The target was a glutaredoxin domain-containing protein from Chloroflexota.

Target sequence: MHDPNLYNRQPSKIVVYSVNWCPDCRRAKFFLLRRKITYLEVDIDNDPTAADFVRKLNRGDRTVPMMVFPDGSLLIEPSNDDLVRKFSSS

Starting nanobody, numbered sequentially rather than by an antibody scheme: QVQLVQSGGGLVQAGGSLRLSCAASVRIESLHLMGWYRQAPGKQRELVADITSIGVPFYADSGKGRFTISRDNAKNTVYLQMNRLKPEDTAVYYCHAQQGRSIVNEAWGQGTQVTVSS

Computed backbone of the complex, before any changes:
């Protein structure tokens, strides 16, 4: 139940905090799937601890999608251009 | 368009301290996240530290315990205090900001060289 990657700013894999009804979340996940990038998905509607984690990082808001990367970096509501830059940067 | 202007940096002996500054062209309360990345020659750019609009800091392992990120909303400025510097900290340091929900979501500062001599 408690994956050590959850609620963690330096997980061992990419973690995507999302909700099922969110079109931006679907777009971001599709971006990752098309590029065969593995990630851990967390539905914050079904995980109150994850919702609190997102709120603490988003001005108290449940703003999704929020992506946490193994290098500690954080993307909040990334566009596809933001995702391209993230995965292209060296 | 958010512009970030960096100051600070330079040459310092190992064990020394530097403070980097990053001034934004907008109120930093309106930015989701501000922080610092660094890039050493031949290496990929890596996160050093960031801080949310509500003041929650995060430190990558490389600087944890030695670096402190802070913000001054009145001056629209974020600071990185770097103590006990090591030669391994030598890099170009870049200020970064994320605005969220914007067509141009992120901005980068111009970069400043930090050189730590042994």

All structures and effects on binding were computed, with nothing measured in the laboratory.

The first design made the swap Q98R in CDR3, where Gln98 hydrogen-bonded to the backbone of Leu74 and Ile76 in a target strand. Predicted binding went down, and the starting sequence remained the working design. The variant could not be placed reliably; arginine may have been too long to reproduce those bonds.

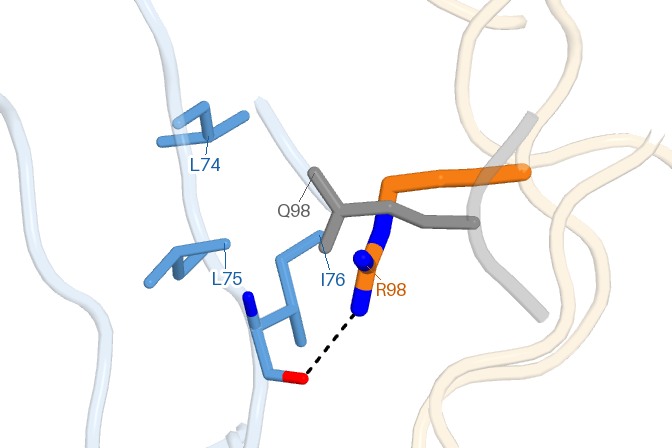
Q98R beside target Leu74, Leu75 and Ile76, with the old side chain gray, the new one orange and target residues blue. Dashes in these pictures mark polar contacts in a single prediction; a bond that most other predictions lack is treated as absent in the text.

D50E lengthened CDR2 residue Asp50, which formed a salt bridge with Arg9 in a target loop. The modelled grip loosened, and the swap was dropped. No dependable pose emerged although the charge was preserved, suggesting that the bridge needed aspartate's shorter reach.

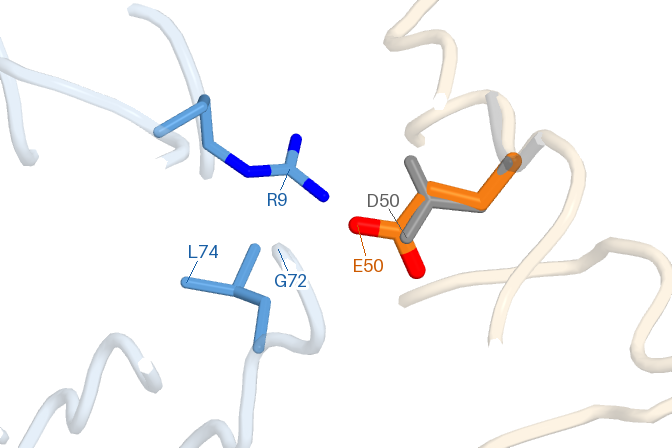
D50E, overlaid on the earlier pose, with target Arg9, Gly72 and Leu74.

L33Y/D50S/Q98G altered CDR1 residue Leu33, which rested against target Leu74, along with the Arg9 salt bridge and the bonds to the target strand. The change was predicted to hurt binding and was set aside. The pose became uncertain, plausibly because serine lacked the charge and glycine the side chain those polar contacts required.

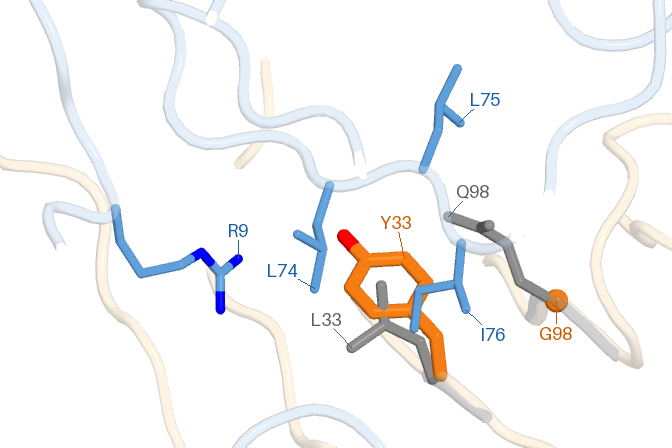
L33Y and Q98G, overlaid on the earlier pose, with target Arg9, Leu74 and Ile76.

In F58Y/I103P, CDR2 residue Phe58 had lain against target Arg9, Gln10 and Gly72, while Ile103 in CDR3 had no regular partner. This variant was expected to bind more avidly and became the working design. Tyr58 stayed against Arg9 and Gly72, Pro103 grazed target Ser79, and binder Ser30 lost its backbone hydrogen bond to target Arg59. These contacts did not explain the gain, though proline may have stiffened the loop.

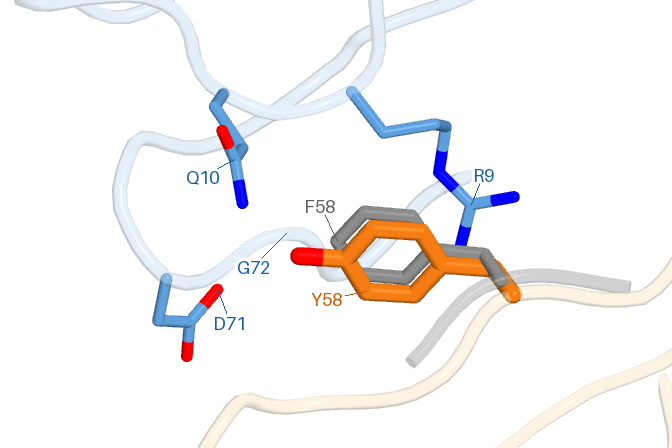
F58Y with target Arg9, Gln10, Asp71 and Gly72.

E29Y replaced a CDR1 glutamate that only brushed Arg59 in a target loop. With this swap the target was predicted to be held more weakly, so Glu29 stayed. The binding mode was unresolved, and so faint an original contact offered little explanation.

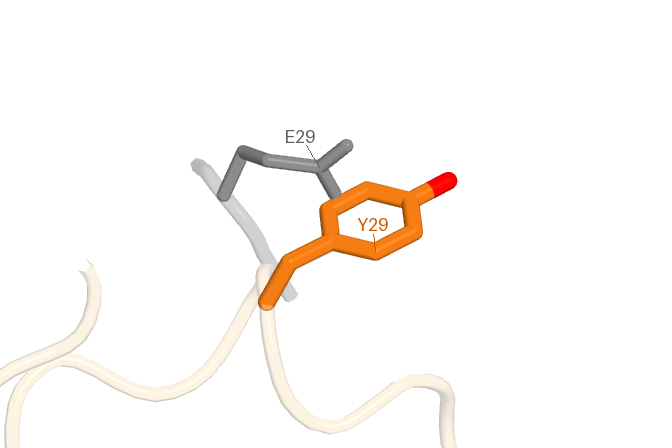
E29Y, with no target residue near enough to draw.

H32L/V56I/Q98Y changed all three CDRs. His32 had leaned on target Ile76, Val56 had skimmed target Lys56, and Gln98 had bonded to the strand backbone while touching Leu75. Computed binding went up, and all three swaps entered the working design.

The pose shifted. Leu32 now met target Asn58 and Arg59, Ile56 had no consistent contact, and Tyr98 both lay against Ile76 and hydrogen-bonded to its backbone. Ser30 regained its bond to Arg59, and framework residues Tyr37 and Leu47 bonded to the backbone of target Ser73 and Asp71, respectively. Binder residues Thr52, Ile54 and Tyr58 each lost some packing. Tyrosine plausibly suited a strand offering both hydrophobic side chains and exposed backbone, but no swap was isolated.

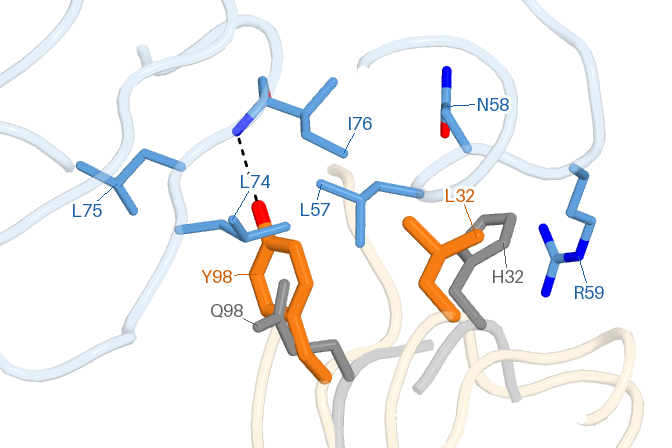
H32L and Q98Y, with the old binder overlaid on the new pose, near target Asn58, Arg59, Leu74 and Ile76.

L32D/S53D/Y58N removed Leu32 from target Asn58 and Arg59, replaced Ser53 of CDR2 at the fringe of Arg59, and changed Tyr58, which by now covered target Arg9 and Gln10 and hydrogen-bonded to the latter. The predicted grip loosened sharply, and the design was discarded. No credible complex formed. Acids near Arg59 apparently could not make up for the lost leucine and aromatic surfaces.

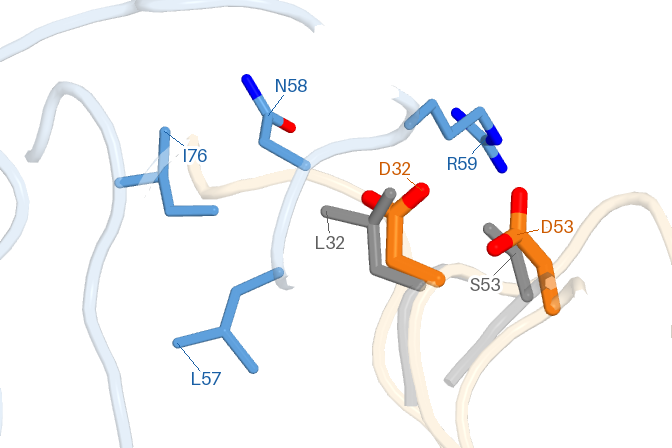
L32D and S53D, overlaid on the earlier pose, with target Asn58, Arg59 and Ile76.

I54D placed an acid at a CDR2 position with no persistent target contact. The change helped predicted binding and joined the working design. Asp54 made only glancing contact with target Arg59, so the benefit may have come from longer-range charge attraction or from replacing an exposed hydrophobic group.

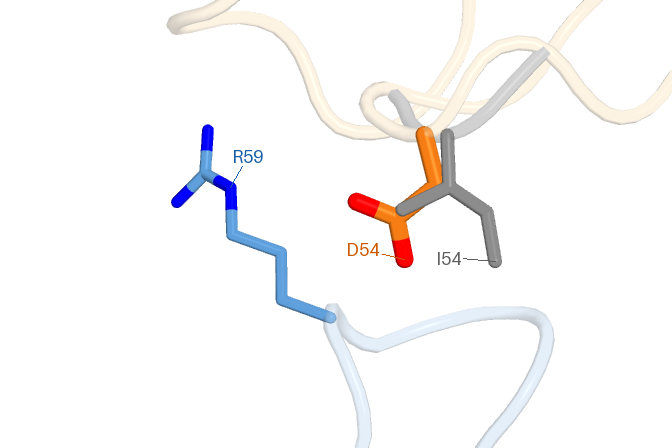
I54D with target Arg59.

D54S/S102N/V104I changed that aspartate and two CDR3 residues. Ser102 had hydrogen-bonded to Asp82 in a target helix, and Val104 had nestled against target Leu75 and Asp82, with a backbone hydrogen bond to the latter. The variant was expected to bind far less avidly and was rejected. Ser54 merely grazed target Lys56, and neither Asn102 nor Ile104 kept a stable contact. Release of the helix and loss of the acid could both have contributed.

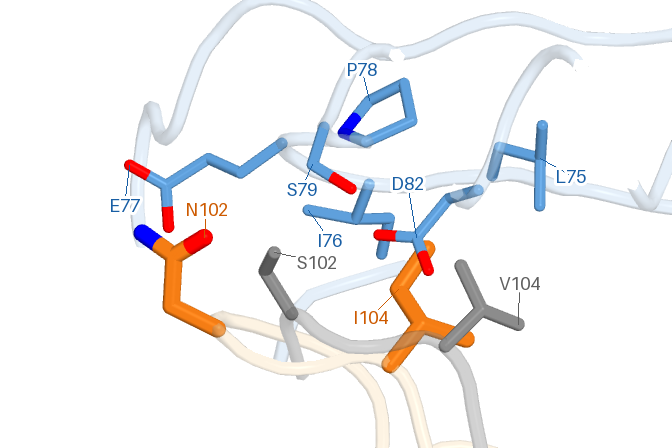
V104I and S102N with target Leu75, Ser79 and Asp82.

In E29A/S53E/G100L, Glu29 had brushed target Arg59, Ser53 had sat against it, and Gly100 in CDR3 had no settled partner. The target was predicted to be held more weakly, and the working design stood. Ala29 lost contact, but Glu53 formed a salt bridge with Arg59, Leu100 reached target Ile76, Tyr98 met target Leu75, and the Pro103 backbone bonded to target Arg85. These gains were perhaps outweighed by loss of the Ser30 and Ser102 hydrogen bonds and of Val104's contact with Leu75.

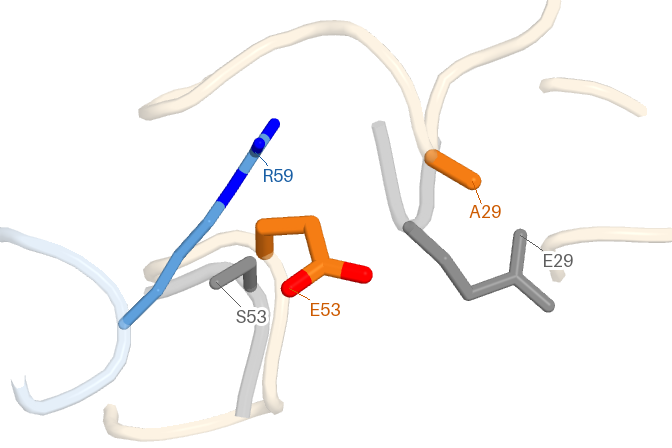
S53E and E29A with target Arg59.

L31F/L33F enlarged two CDR1 leucines, Leu31 at the edge of target Arg59 and Leu33 against target Leu74. Predicted binding fell steeply, and both leucines were retained. Phe31 made a backbone hydrogen bond to Arg59 and Phe33 still met Leu74, but Ser102 lost its bond to target Asp82. The extra bulk may have disturbed the seating of CDR3.

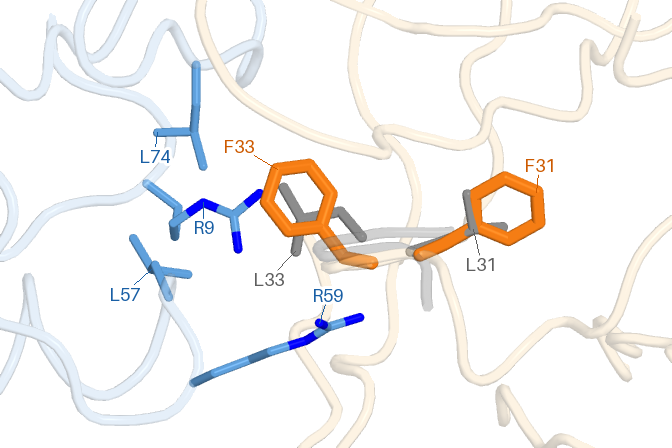
L33F and L31F with target Arg9, Leu57, Arg59 and Leu74.

S30G/L32A/Y58W trimmed Ser30 and Leu32, which engaged target Arg59 through a backbone bond and packing, and enlarged Tyr58 beside target Arg9 and Gln10. The computed grip loosened greatly, and the swaps were abandoned. No trustworthy pose was found. A more flexible, less space-filling CDR1 or a poorly fitting tryptophan could have been responsible.

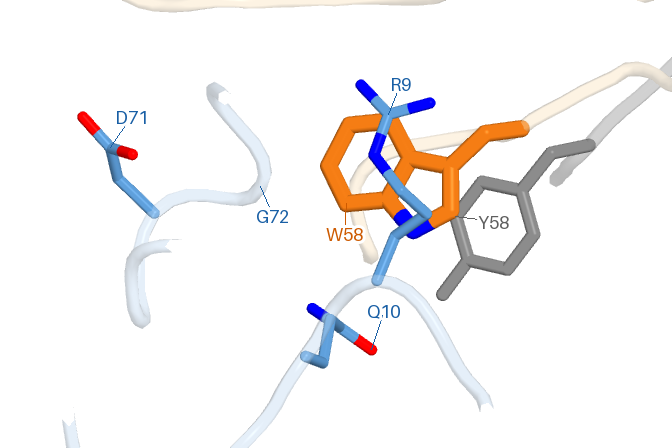
Y58W with target Arg9, Gln10, Asp71 and Gly72.

Y58F/P103L removed the hydroxyl from Tyr58, the hydrogen-bonding partner of target Gln10, and replaced Pro103, which lightly touched target Asp82 and Arg85. The change hurt predicted binding and was not kept. Phe58 retained only Arg9. Leu103 lay against Arg85 and binder Arg101 formed a salt bridge with target Glu77, but Val104 lost its hold on Leu75 and Asp82. Proline may therefore have served to position its neighbor, although the missing hydroxyl could also have mattered.

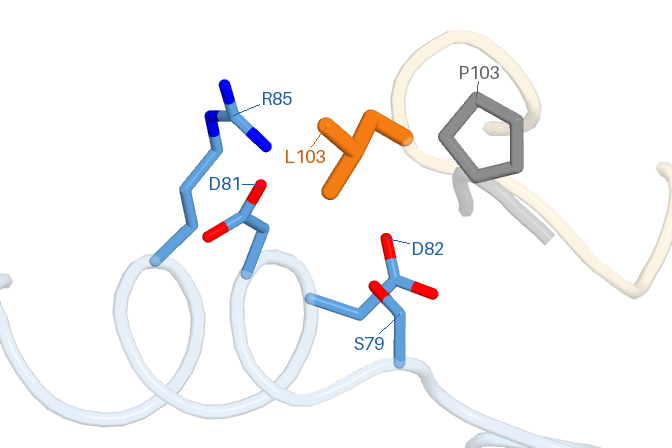
P103L with target Ser79, Asp81, Asp82 and Arg85.

D54S/V104I revisited Asp54, near target Arg59, and Val104, against target Leu75 and Asp82, this time leaving Ser102 intact. The variant was expected to bind much less avidly and was dropped. Ile104 preserved valine's contacts, but Ser54 had no steady partner and binder Tyr37 came away from target Ser73. S102N was thus unnecessary for a large loss. The result fitted a preference for aspartate at 54 without excluding a cost from isoleucine at 104.

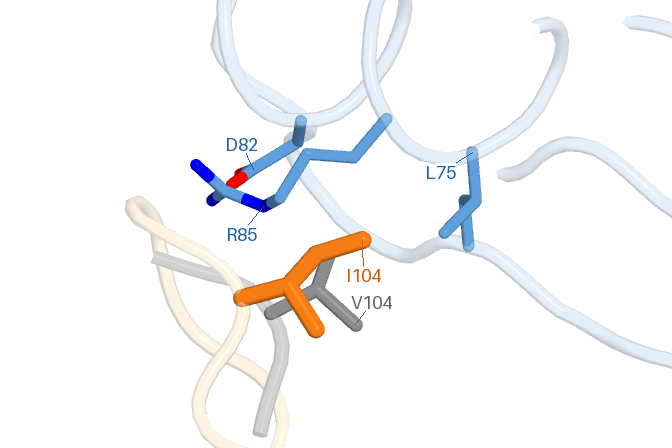
V104I with target Leu75, Asp82 and Arg85.

E29Y/L31I/N105D changed Glu29 and Leu31, both marginal to target Arg59, and CDR3 residue Asn105, which by then had no regular contact. The target was predicted to be held more tightly, and this became the working design. Tyr29 and Ile31 remained marginal, Asp105 gained no partner, and Val104 lost contact with target Leu75, so the contacts did not account for the improvement. Since E29Y alone had been unfavorable, either the other swaps outweighed it or its effect depended on the altered background.

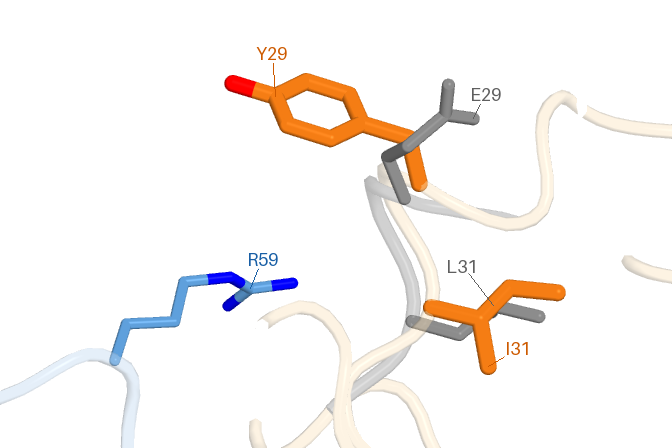
E29Y and L31I with target Arg59.

Y58F/Y98F/P103L removed the hydroxyls of the tyrosines bonded to target Gln10 and the Ile76 backbone, and again replaced the proline beside target Asp82 and Arg85. Modelled binding dropped markedly, and the working design was unchanged. Both phenylalanines kept their packing but lacked the hydrogen bonds. Leu103 spread over target Leu75, Arg85 and Lys86 and the Arg101 bridge to Glu77 reappeared, while Val104 released Asp82 and binder Leu47 lost a backbone bond to Gln10. The loss exceeded that of Y58F/P103L, hinting that the Tyr98 hydroxyl mattered, though the backgrounds differed.

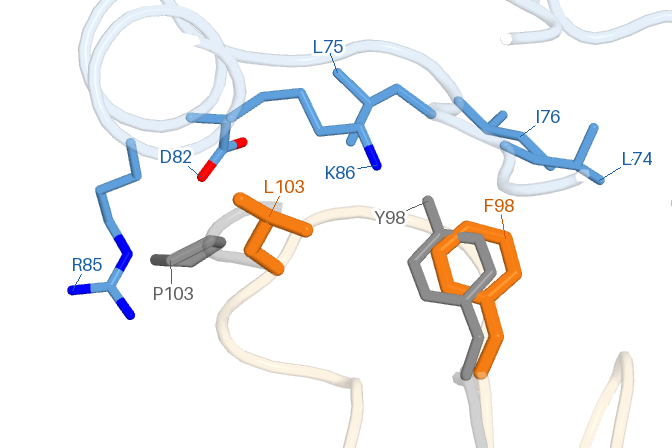
Y98F and P103L with target Leu74, Ile76, Asp82 and Arg85.

S30V/I31V/L33E altered Ser30 and Ile31, respectively bonded to and brushing target Arg59, and Leu33 against target Leu74. The predicted grip loosened severely, and the design was set aside. The binder could not be positioned with confidence. A charge facing hydrophobic Leu74 was a plausible cause, though it was not tested alone.

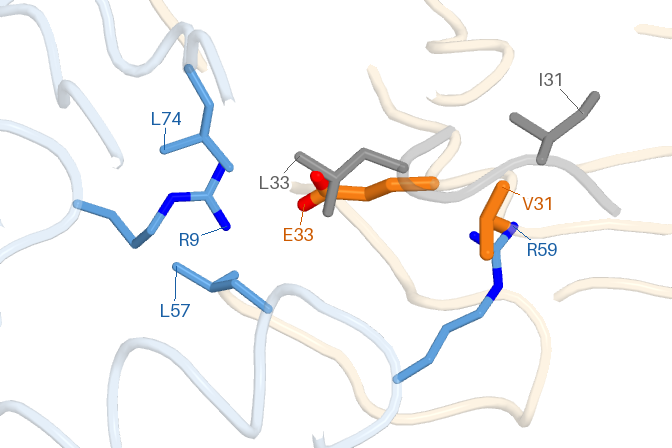
L33E and I31V, overlaid on the earlier pose, with target Arg9, Leu57, Arg59 and Leu74.

S30L/L32F added bulk at Ser30, whose backbone bonded to target Arg59, and at Leu32, which rested on target Asn58 and Arg59. The change was predicted to hurt binding badly and was discarded. Leu30 kept the backbone bond, but Phe32 met only Arg59, and Ser102 again lost its bond to target Asp82. As with L31F/L33F, a bulkier CDR1 seemed to unsettle CDR3.

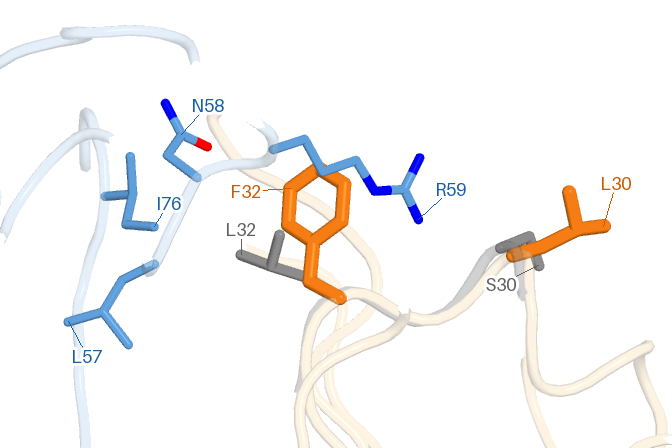
L32F and S30L with target Asn58, Arg59 and Ile76.

Y58D/Y98K/S102V replaced Tyr58 at target Arg9 and Gln10, Tyr98 at target Leu74 and Ile76, and Ser102 at target Asp82. The variant was expected to bind far less avidly and was rejected. It yielded no reliable pose, probably because two aromatic surfaces and the serine hydroxyl disappeared together.

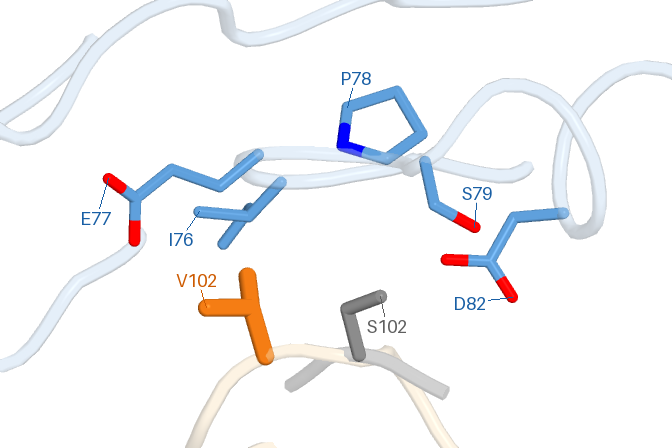
S102V, overlaid on the earlier pose, with target Ile76, Ser79 and Asp82.

The best design overall carried E29Y/L31I/H32L/I54D/V56I/F58Y/Q98Y/I103P/N105D. It had a confidently modelled interface and was predicted to bind far better than the starting nanobody.

Final sequence: QVQLVQSGGGLVQAGGSLRLSCAASVRIYSILLMGWYRQAPGKQRELVADITSDGIPYYADSGKGRFTISRDNAKNTVYLQMNRLKPEDTAVYYCHAYQGRSPVDEAWGQGTQVTVSS

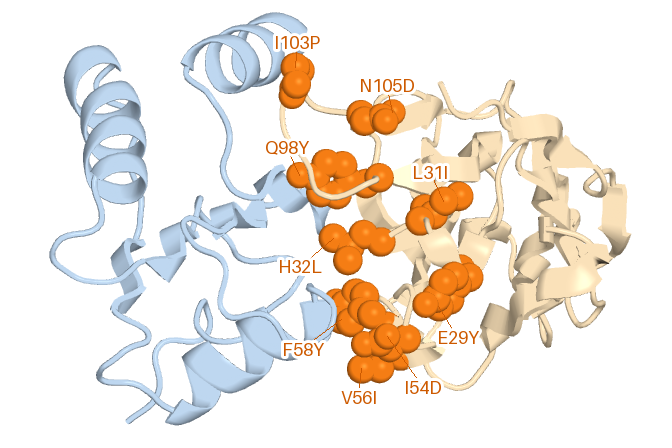
The final complex, with the target pale blue, the binder pale orange and side chains that differ from the start as orange spheres.

The predictions favored side chains that combined packing with well-placed hydrogen bonds. Along the target strand, these were Tyr98 against Leu74 and Ile76, bonded to the Ile76 backbone, supported by an aliphatic Leu33 and framework residues Tyr37 and Leu47. At target Arg9 and Gln10, they favored the short acid Asp50 and the hydroxyl-bearing ring of Tyr58. Around target Arg59, they favored small polar Ser30 and Ser53, a medium-sized hydrophobic Leu32 and a nearby acid at 54. At target Asp82, they favored the Ser102 hydroxyl and the Val104 backbone, with proline between them. Many of these preferences rested on combined swaps.

The predictions argued against lengthening Asp50, putting a positive charge at 98, replacing either interface tyrosine, and making positions 30 to 33 bulkier or charged. Added salt bridges to Arg59 or Glu77 did not rescue designs that gave up hydrogen bonds to Asp82.